# Reshaping a minibinder for an MmcQ/YjbR family protein

The surface this binder covers is made of two helical stretches and their neighboring loops, with hydrophobic side chains lying among acidic ones. It belongs to an MmcQ/YjbR family DNA-binding protein from Rhodobacterales.

Target sequence: MTQALEDHAGSLPGAWMVVQWMGAHVFKVGPGQKAKVFAIFADKTGRVTLKCKDAETAAFLIEIGAAEKAPHLPRGGWAAFSLKDVDEADLKERIETSYDAVRATLTKAAQADIPAR

Starting 93-residue minibinder: EEDEEEGGGSPEEVEELLREVEEEIERLKREGKGYIAIQLLLKMKRIMLLRLAGRFRRARRMARRLIRYYRAFNLSERRVRRLARKFARIFRR

Computed backbone of the complex, before any changes:
């Protein structure tokens, strides 16, 4: 279940994972020190933290209880989704949305070095 | 279209859409999928119930806010997307 989602996140072009932040599986896109986080799998909470299309979107999902607030991410736009409750296909799409949003914030040179999806 | 004719669907239209929304919620639950889509449909149901109970201004305000954020729900399910469009047509005014 969680493994399939992590496999999906890791399969995205230029994606790689590191264990950080007290055991979370943190997926990043981009080269080395310039890589940016796009997914955080926190086994302790049973949630995956992902970037939404914009801050208003994340805030609304949290407001209606479809997702939870992302801890330690003060800029808006991130939400934590239940790995137990949200279906795998939906989470795969949201992982892709987060990846695309974060990849777009890399420099043009860094983006050019990553294969297109 | 203007105010009264476009002031939303008749109570019959709202009741029919409510029935369709309830059926879709149950279908998704039986299939064990669409958790976030179910959250959208539950919100639509609440708004329609408020409208049927006579809370017209509250229902309209809540509906306009919900429609504003449709993209948050990743409406890939065709049936859910169709219901979302019907809801928007009734409440956009």
């Amino acid at each position: 279940m969680t493994q399939a989602l992590e496999d999906h996140a890791g399969s995205l072009p230029g994606a790689w994972m590191v264990v950080q932040w007290m055991g979370a599986h943190v997926f990043k896109v981009g080269p080395g020190q310039k890589a940016k986080v796009f997914a955080i799998f926190a086994d302790k909470t049973g949630r995956v933290t992902l970037k939404c299309k914009d801050a208003e979107t994340a805030a609304f999902l949290i407001e209606i209880g479809a997702a939870e607030k992302a801890p330690h991410l003060p800029r808006g736009g991130w939400a934590a989704f239940s790995l137990k409750d949200v279906d795998e296909a939906d989470l795969k799409e949201r992982i892709e949305t987060s990846y695309d949003a974060v990849r777009a914030t890399l420099t043009k040179a860094a983006q050019a070095d990553i294969p297109a999806r | 279209e203007e105010d009264e004719e476009e002031g939303g669907g008749s109570p019959e239209e709202v009741e029919e859409l409510l029935r369709e929304v309830e059926e879709e919620i149950e279908r998704l639950k039986r299939e064990g999928k669409g958790y976030i889509a179910i959250q959208l449909l539950l919100k639509m149901k609440r708004i329609m119930l408020l409208r049927l109970a006579g809370r017209f201004r509250r229902a309209r305000r809540m509906a306009r806010r919900l429609i504003r954020y449709y993209r948050a729900f990743n409406l890939s399910e065709r049936r859910v997307r169709r219901l979302a469009r019907k809801f928007a047509r009734i409440f956009r005014r």

All structures here are modelled, and every effect on binding is computed from them rather than measured. Each trial makes several swaps in the reference, meaning the best binder so far.

## Trial 1: G34Q/I36Y/K43L/L66V

With G34Q/I36Y/K43L/L66V, predicted binding drops sharply. In the reference, the binder's G34 makes a backbone hydrogen bond to target D87, while its I36, early in helix 3, rests against target F81, V86 and R94. Larger side chains may crowd this corner, but the variant cannot be placed reliably enough to tell.

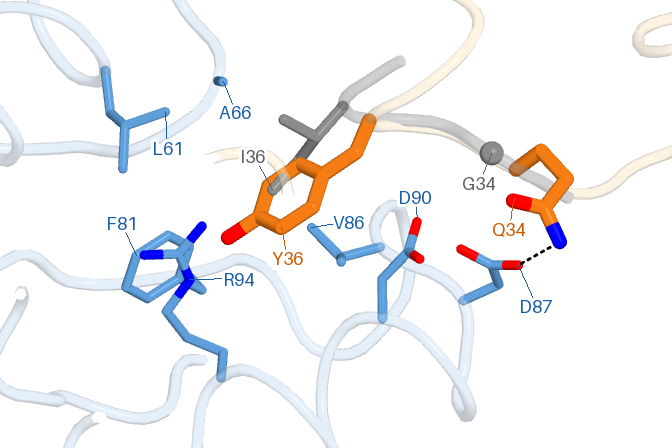
I36Y and G34Q near target V86, D87 and R94, with old side chains gray, new ones orange and target residues blue. The close-ups each come from a single predicted structure, whose polar contacts are dashed; the text follows the consensus of the predictions, so the two can differ.

## Trial 2: G34L/I36D/Y69L

Against the reference, G34L/I36D/Y69L is predicted to make a far poorer binder. No dependable binding position emerges. Aspartate puts a negative charge where the binder's I36 meets hydrophobic groups, close to target D90, which is plausibly costly.

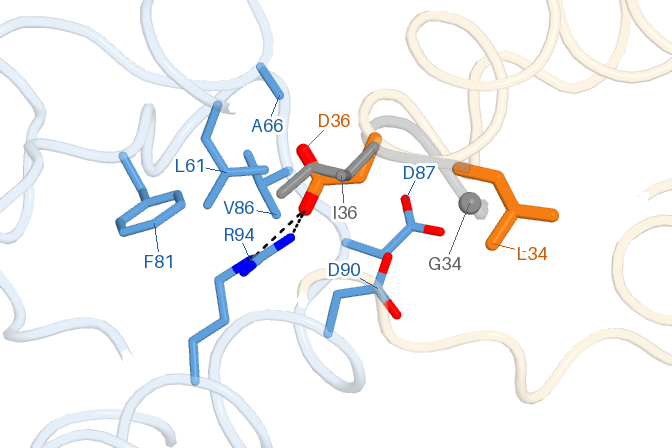
I36D and G34L beside target F81, V86, D87 and D90.

## Trial 3: Q39S/K43L/Y69P

Once Q39S/K43L/Y69P is made, the modelled interaction weakens. All three positions keep their target partners, and the binder's Y70 gains target F60, but its F73 loses target I64. Proline lacks a backbone hydrogen-bond donor, so it may strain helix 4.

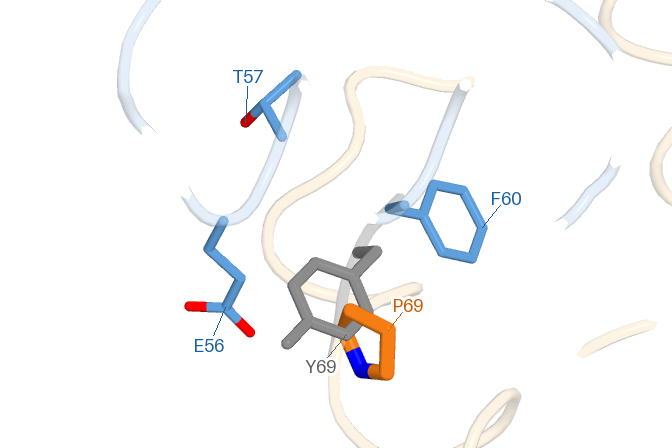
Y69P beside target E56, T57 and F60.

## Trial 4: Y35K/I36N/K43W/F73W

Computed binding falls steeply with Y35K/I36N/K43W/F73W. The variant's placement is uncertain, so only the old contacts offer clues. The binder's Y35 and I36, both against target V86, become more polar, and tryptophan may fit poorly where its F73 meets target F60, L61 and I64.

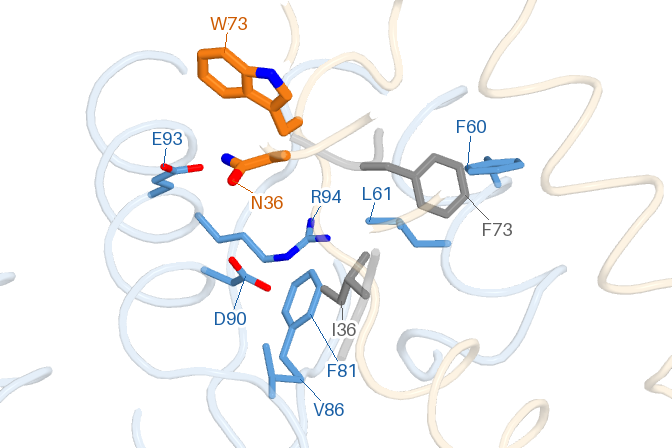
F73W and I36N among target F60, L61, V86 and R94.

## Trial 5: Y35N/I36P/K43M/A72W

Y35N/I36P/K43M/A72W is expected to leave a much weaker binder than the reference. The model settles on no trustworthy arrangement. Proline could disturb the start of helix 3, and tryptophan may be too large where the binder's A72 approaches target L61 and R94.

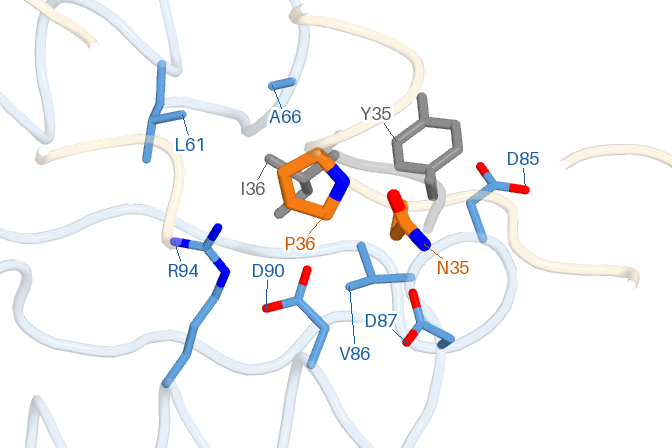
I36P and Y35N, overlaid on the reference pose, near target D85, V86 and D90.

## Trial 6: K33L/I36T/L66Y/F73Y

After K33L/I36T/L66Y/F73Y, the predicted interaction is badly undermined. The binder's T36 hydrogen-bonds to target D90 and touches A66, but gives up F81, V86 and R94. Its Y73 retains only target F60, which its Y66 merely grazes. Lost hydrophobic packing seems to outweigh the new contacts.

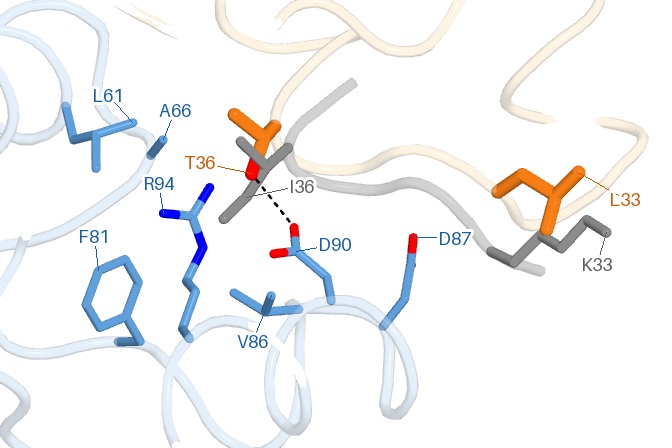
I36T and K33L near target A66, D87 and D90.

## Trial 7: L50K/Y69R/L75S

Given L50K/Y69R/L75S, predicted binding rises, and this variant becomes the reference. On helix 4, R69 still lies against target F60 and adds a salt bridge to target E63. Arginine's long stem and charged tip plausibly suit a ring with an acid beside it.

The binder's Y35 and I36 also gain backbone hydrogen bonds to target D90, as I36 leaves target F81 and V86. Neither K50 nor S75 touches the target consistently, though either could contribute indirectly.

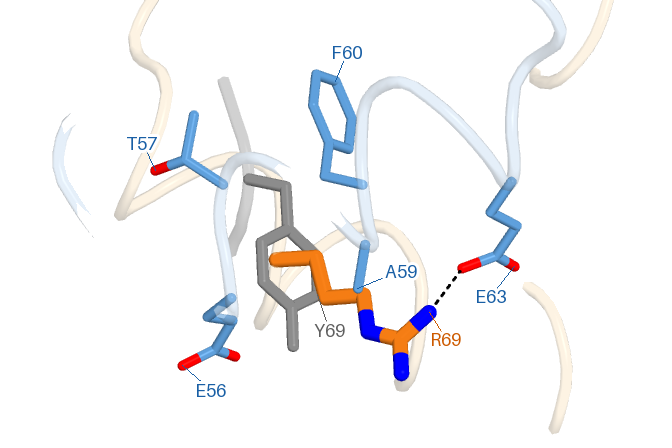
Y69R beside target E56, F60 and E63.

## Trial 8: E31A/L42K/E77P

Compared with the new reference, E31A/L42K/E77P is predicted to give a better binder, and the swaps carry forward. None makes a lasting target contact, so the cause is unclear. Elsewhere, the binder's F73 gains target T57 and R94, and its S75 hydrogen-bonds to target E93. Proline may stiffen the loop that carries both.

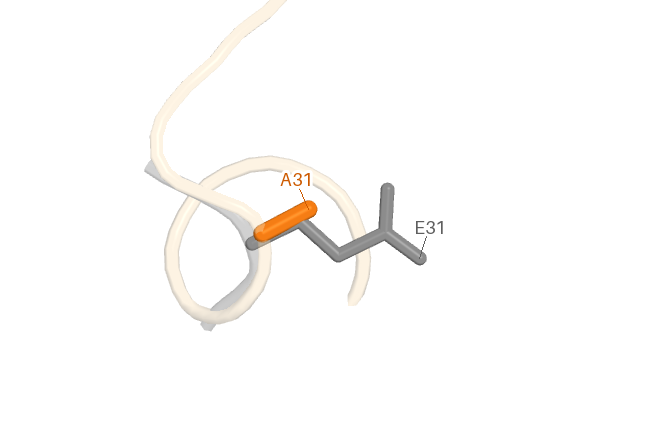
E31A, with no target residue near enough to draw.

## Trial 9: Q39M/R65N/Y70F

With Q39M/R65N/Y70F in place, the computed interaction is weaker. The binder's M39 adds target G65, and its F70 stays on target F60. The likelier cost is on helix 4, where short, neutral N65 cannot maintain arginine's salt bridge to target E63, although the binder's K43 picks one up.

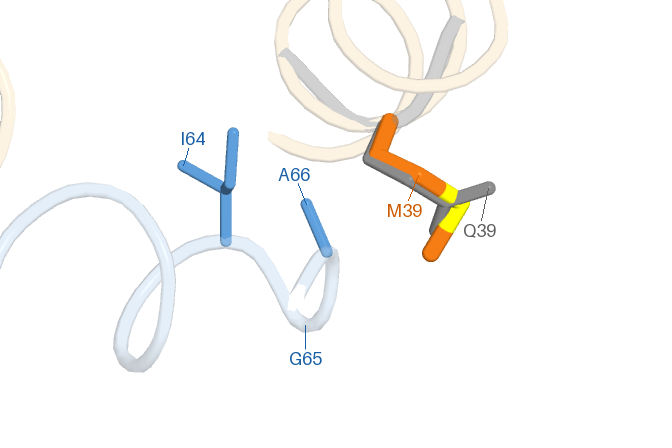
Q39M beside target I64, G65 and A66.

## Trial 10: L40Y/R68H/R69A

Modelled binding plunges with L40Y/R68H/R69A. Trimming the binder's R69 removes its salt bridges to target E56 and E63. On helix 3, Y40 keeps target I64 but loses leucine's contact with F60, so both charge pairing and packing may suffer. Binder position 68 has no consistent partner either way.

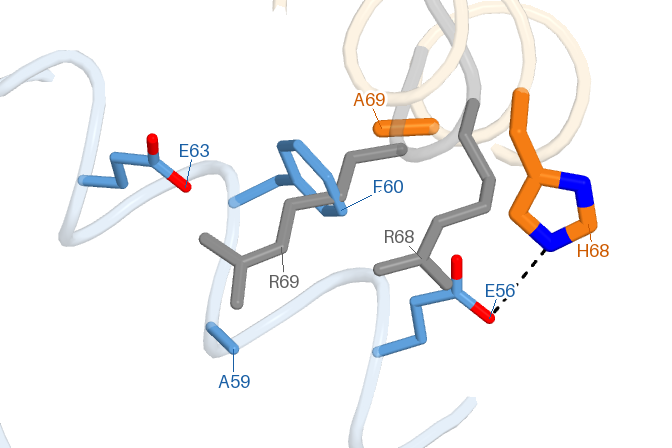
R69A and R68H near target E56, F60 and E63.

## Trial 11: F56H/R69Y/A72S

F56H/R69Y/A72S is predicted to bind less well than the reference. Restoring tyrosine at binder position 69 preserves contact with target F60 but forfeits the salt bridges, again suggesting that charge matters here. The binder's S72 only brushes the target, its H56 has no stable partner, and its backbone bonds to target D90 disappear.

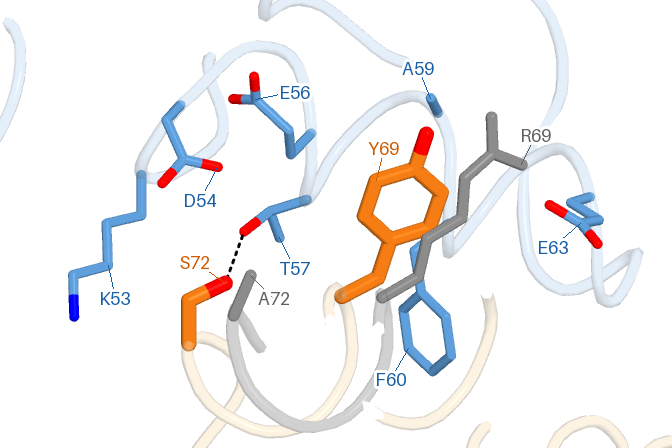
R69Y and A72S near target E56, T57, F60 and E63.

## Trial 12: K33Y/G34N/I36T

Making K33Y/G34N/I36T severely weakens the predicted interaction. In the reference, this stretch holds target D87 and D90 through backbone hydrogen bonds while I36 nestles against target L61, A66 and R94. Losing glycine's flexibility or isoleucine's hydrophobic bulk could spoil that fit, but the new pose is too uncertain to read.

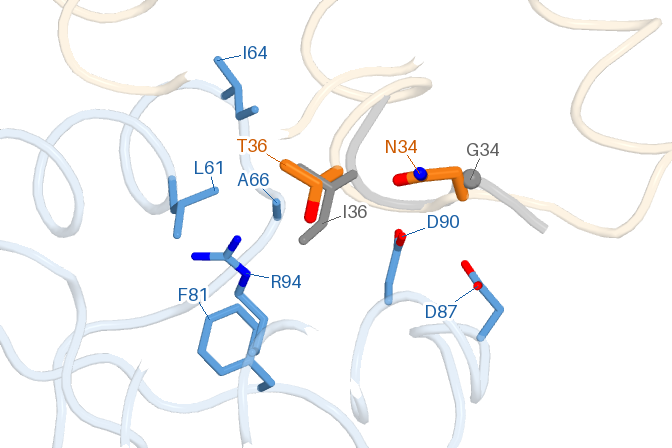
I36T and G34N, overlaid on the reference pose, near target L61, D87 and D90.

## Trial 13: P11R/M62E/S76F/A88K

Computed binding improves with P11R/M62E/S76F/A88K, and all four swaps join the reference. Only F76 contacts the target steadily, reaching from a binder loop to target F60, which serine did not engage. That aromatic packing is a plausible source of the gain. The binder's K43 also trades target I64 for a salt bridge to E63, and its A72 gains a backbone hydrogen bond to target T57.

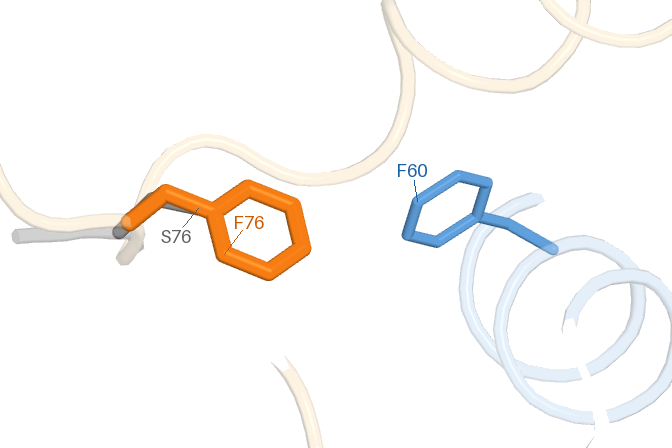
S76F beside target F60.

## Trial 14: S75M/F76D/F91Y

Relative to that reference, S75M/F76D/F91Y is expected to bind far more weakly. The binder's M75 loses serine's hydrogen bond to target E93, and its D76 loses the ring contact with target F60. Binder position 91 has no regular partner before or after, which points to the loop swaps.

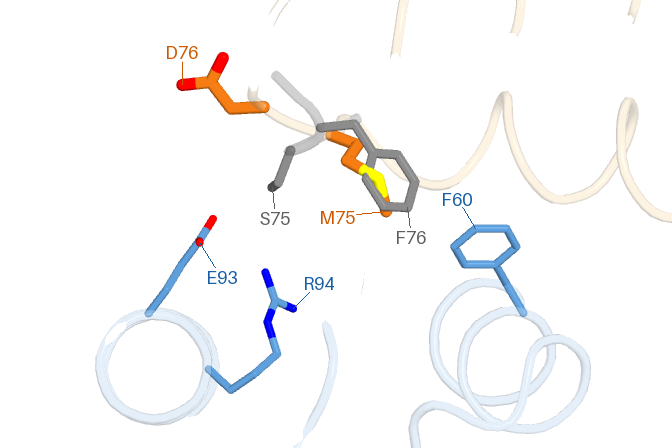
S75M and F76D near target F60, E93 and R94.

## Trial 15: L40Q/K43I/F73L/F76Q

Once L40Q/K43I/F73L/F76Q is made, the modelled interaction deteriorates greatly. Binder positions 73 and 76 let go of the target, and Q40 only skims target F60 and I64. The binder's I43 touches target I64 but cannot form a salt bridge. Stripping so much cover from target F60 probably explains much of the decline.

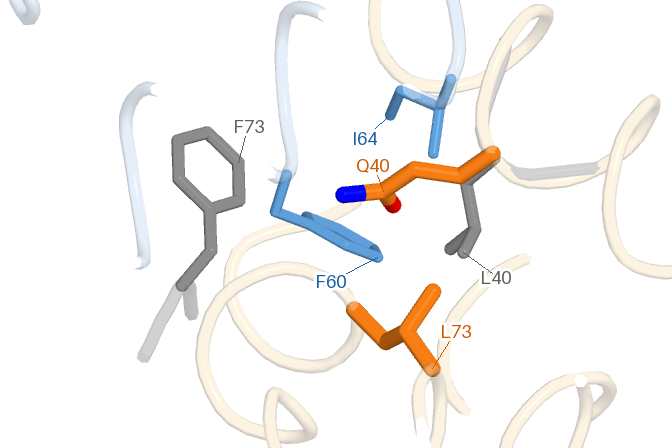
F73L and L40Q near target F60 and I64, with the old binder overlaid on the new pose.

## Trial 16: G34K/I36L/A72H

Predicted binding drops with G34K/I36L/A72H. The binder's K34 and H72 keep their backbone hydrogen bonds. Its L36, however, shifts from target L61, D90 and R94 toward V86, and the backbone bonds to D90 vanish. Leucine is similarly hydrophobic, so isoleucine's branching may matter.

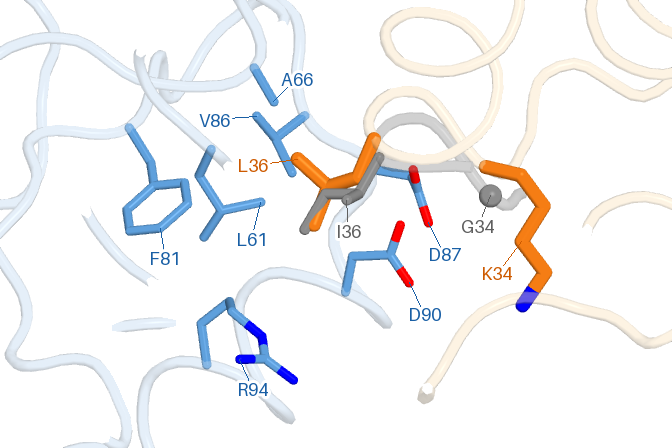
I36L and G34K among target A66, V86, D87 and D90.

## The resulting design

The best design comes from trial 13 and also carries the swaps of trials 7 and 8. It is predicted to bind far better than the start, with a confidently modelled interface.

Final sequence: EEDEEEGGGSREEVEELLREVEEEIERLKRAGKGYIAIQLLKKMKRIMLKRLAGRFRRARREARRLIRRYRAFNSFPRRVRRLARKFKRIFRR

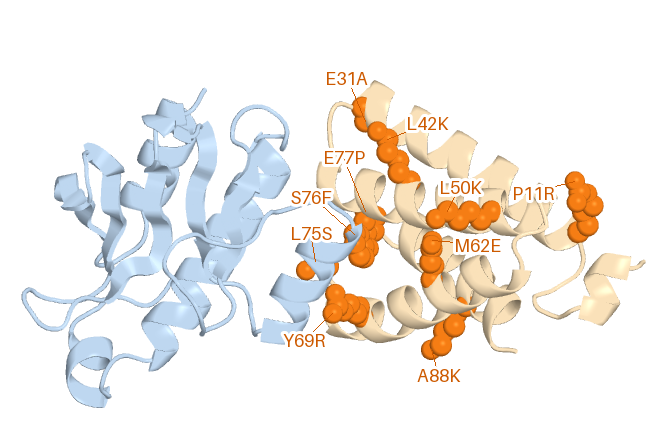
The final complex, with the target pale blue, the binder pale orange and side chains changed from the start as orange spheres.

## What this target wants

Because the swaps come in groups, preferences at single positions are inferences. The predictions favor hydrophobic cover around target F60, supplied by the binder's L40, Y70, F73 and F76. Next to it, they favor long, positive side chains facing target E63, particularly the binder's R65 and R69, joined by K43.

At the other end of the site, they favor the binder's G34, Y35 and I36, which combine backbone hydrogen bonds to target D87 and D90 with close packing. Small residues complete the interface, with binder A72 against target T57 and binder S75 bonded to target E93.

The changes to avoid are polar replacements around target F60, loss of the arginines' charge and proline within the contacting helices. Every variant that replaces the binder's I36 or F73 is predicted to bind worse, even when the substitute is a close chemical relative.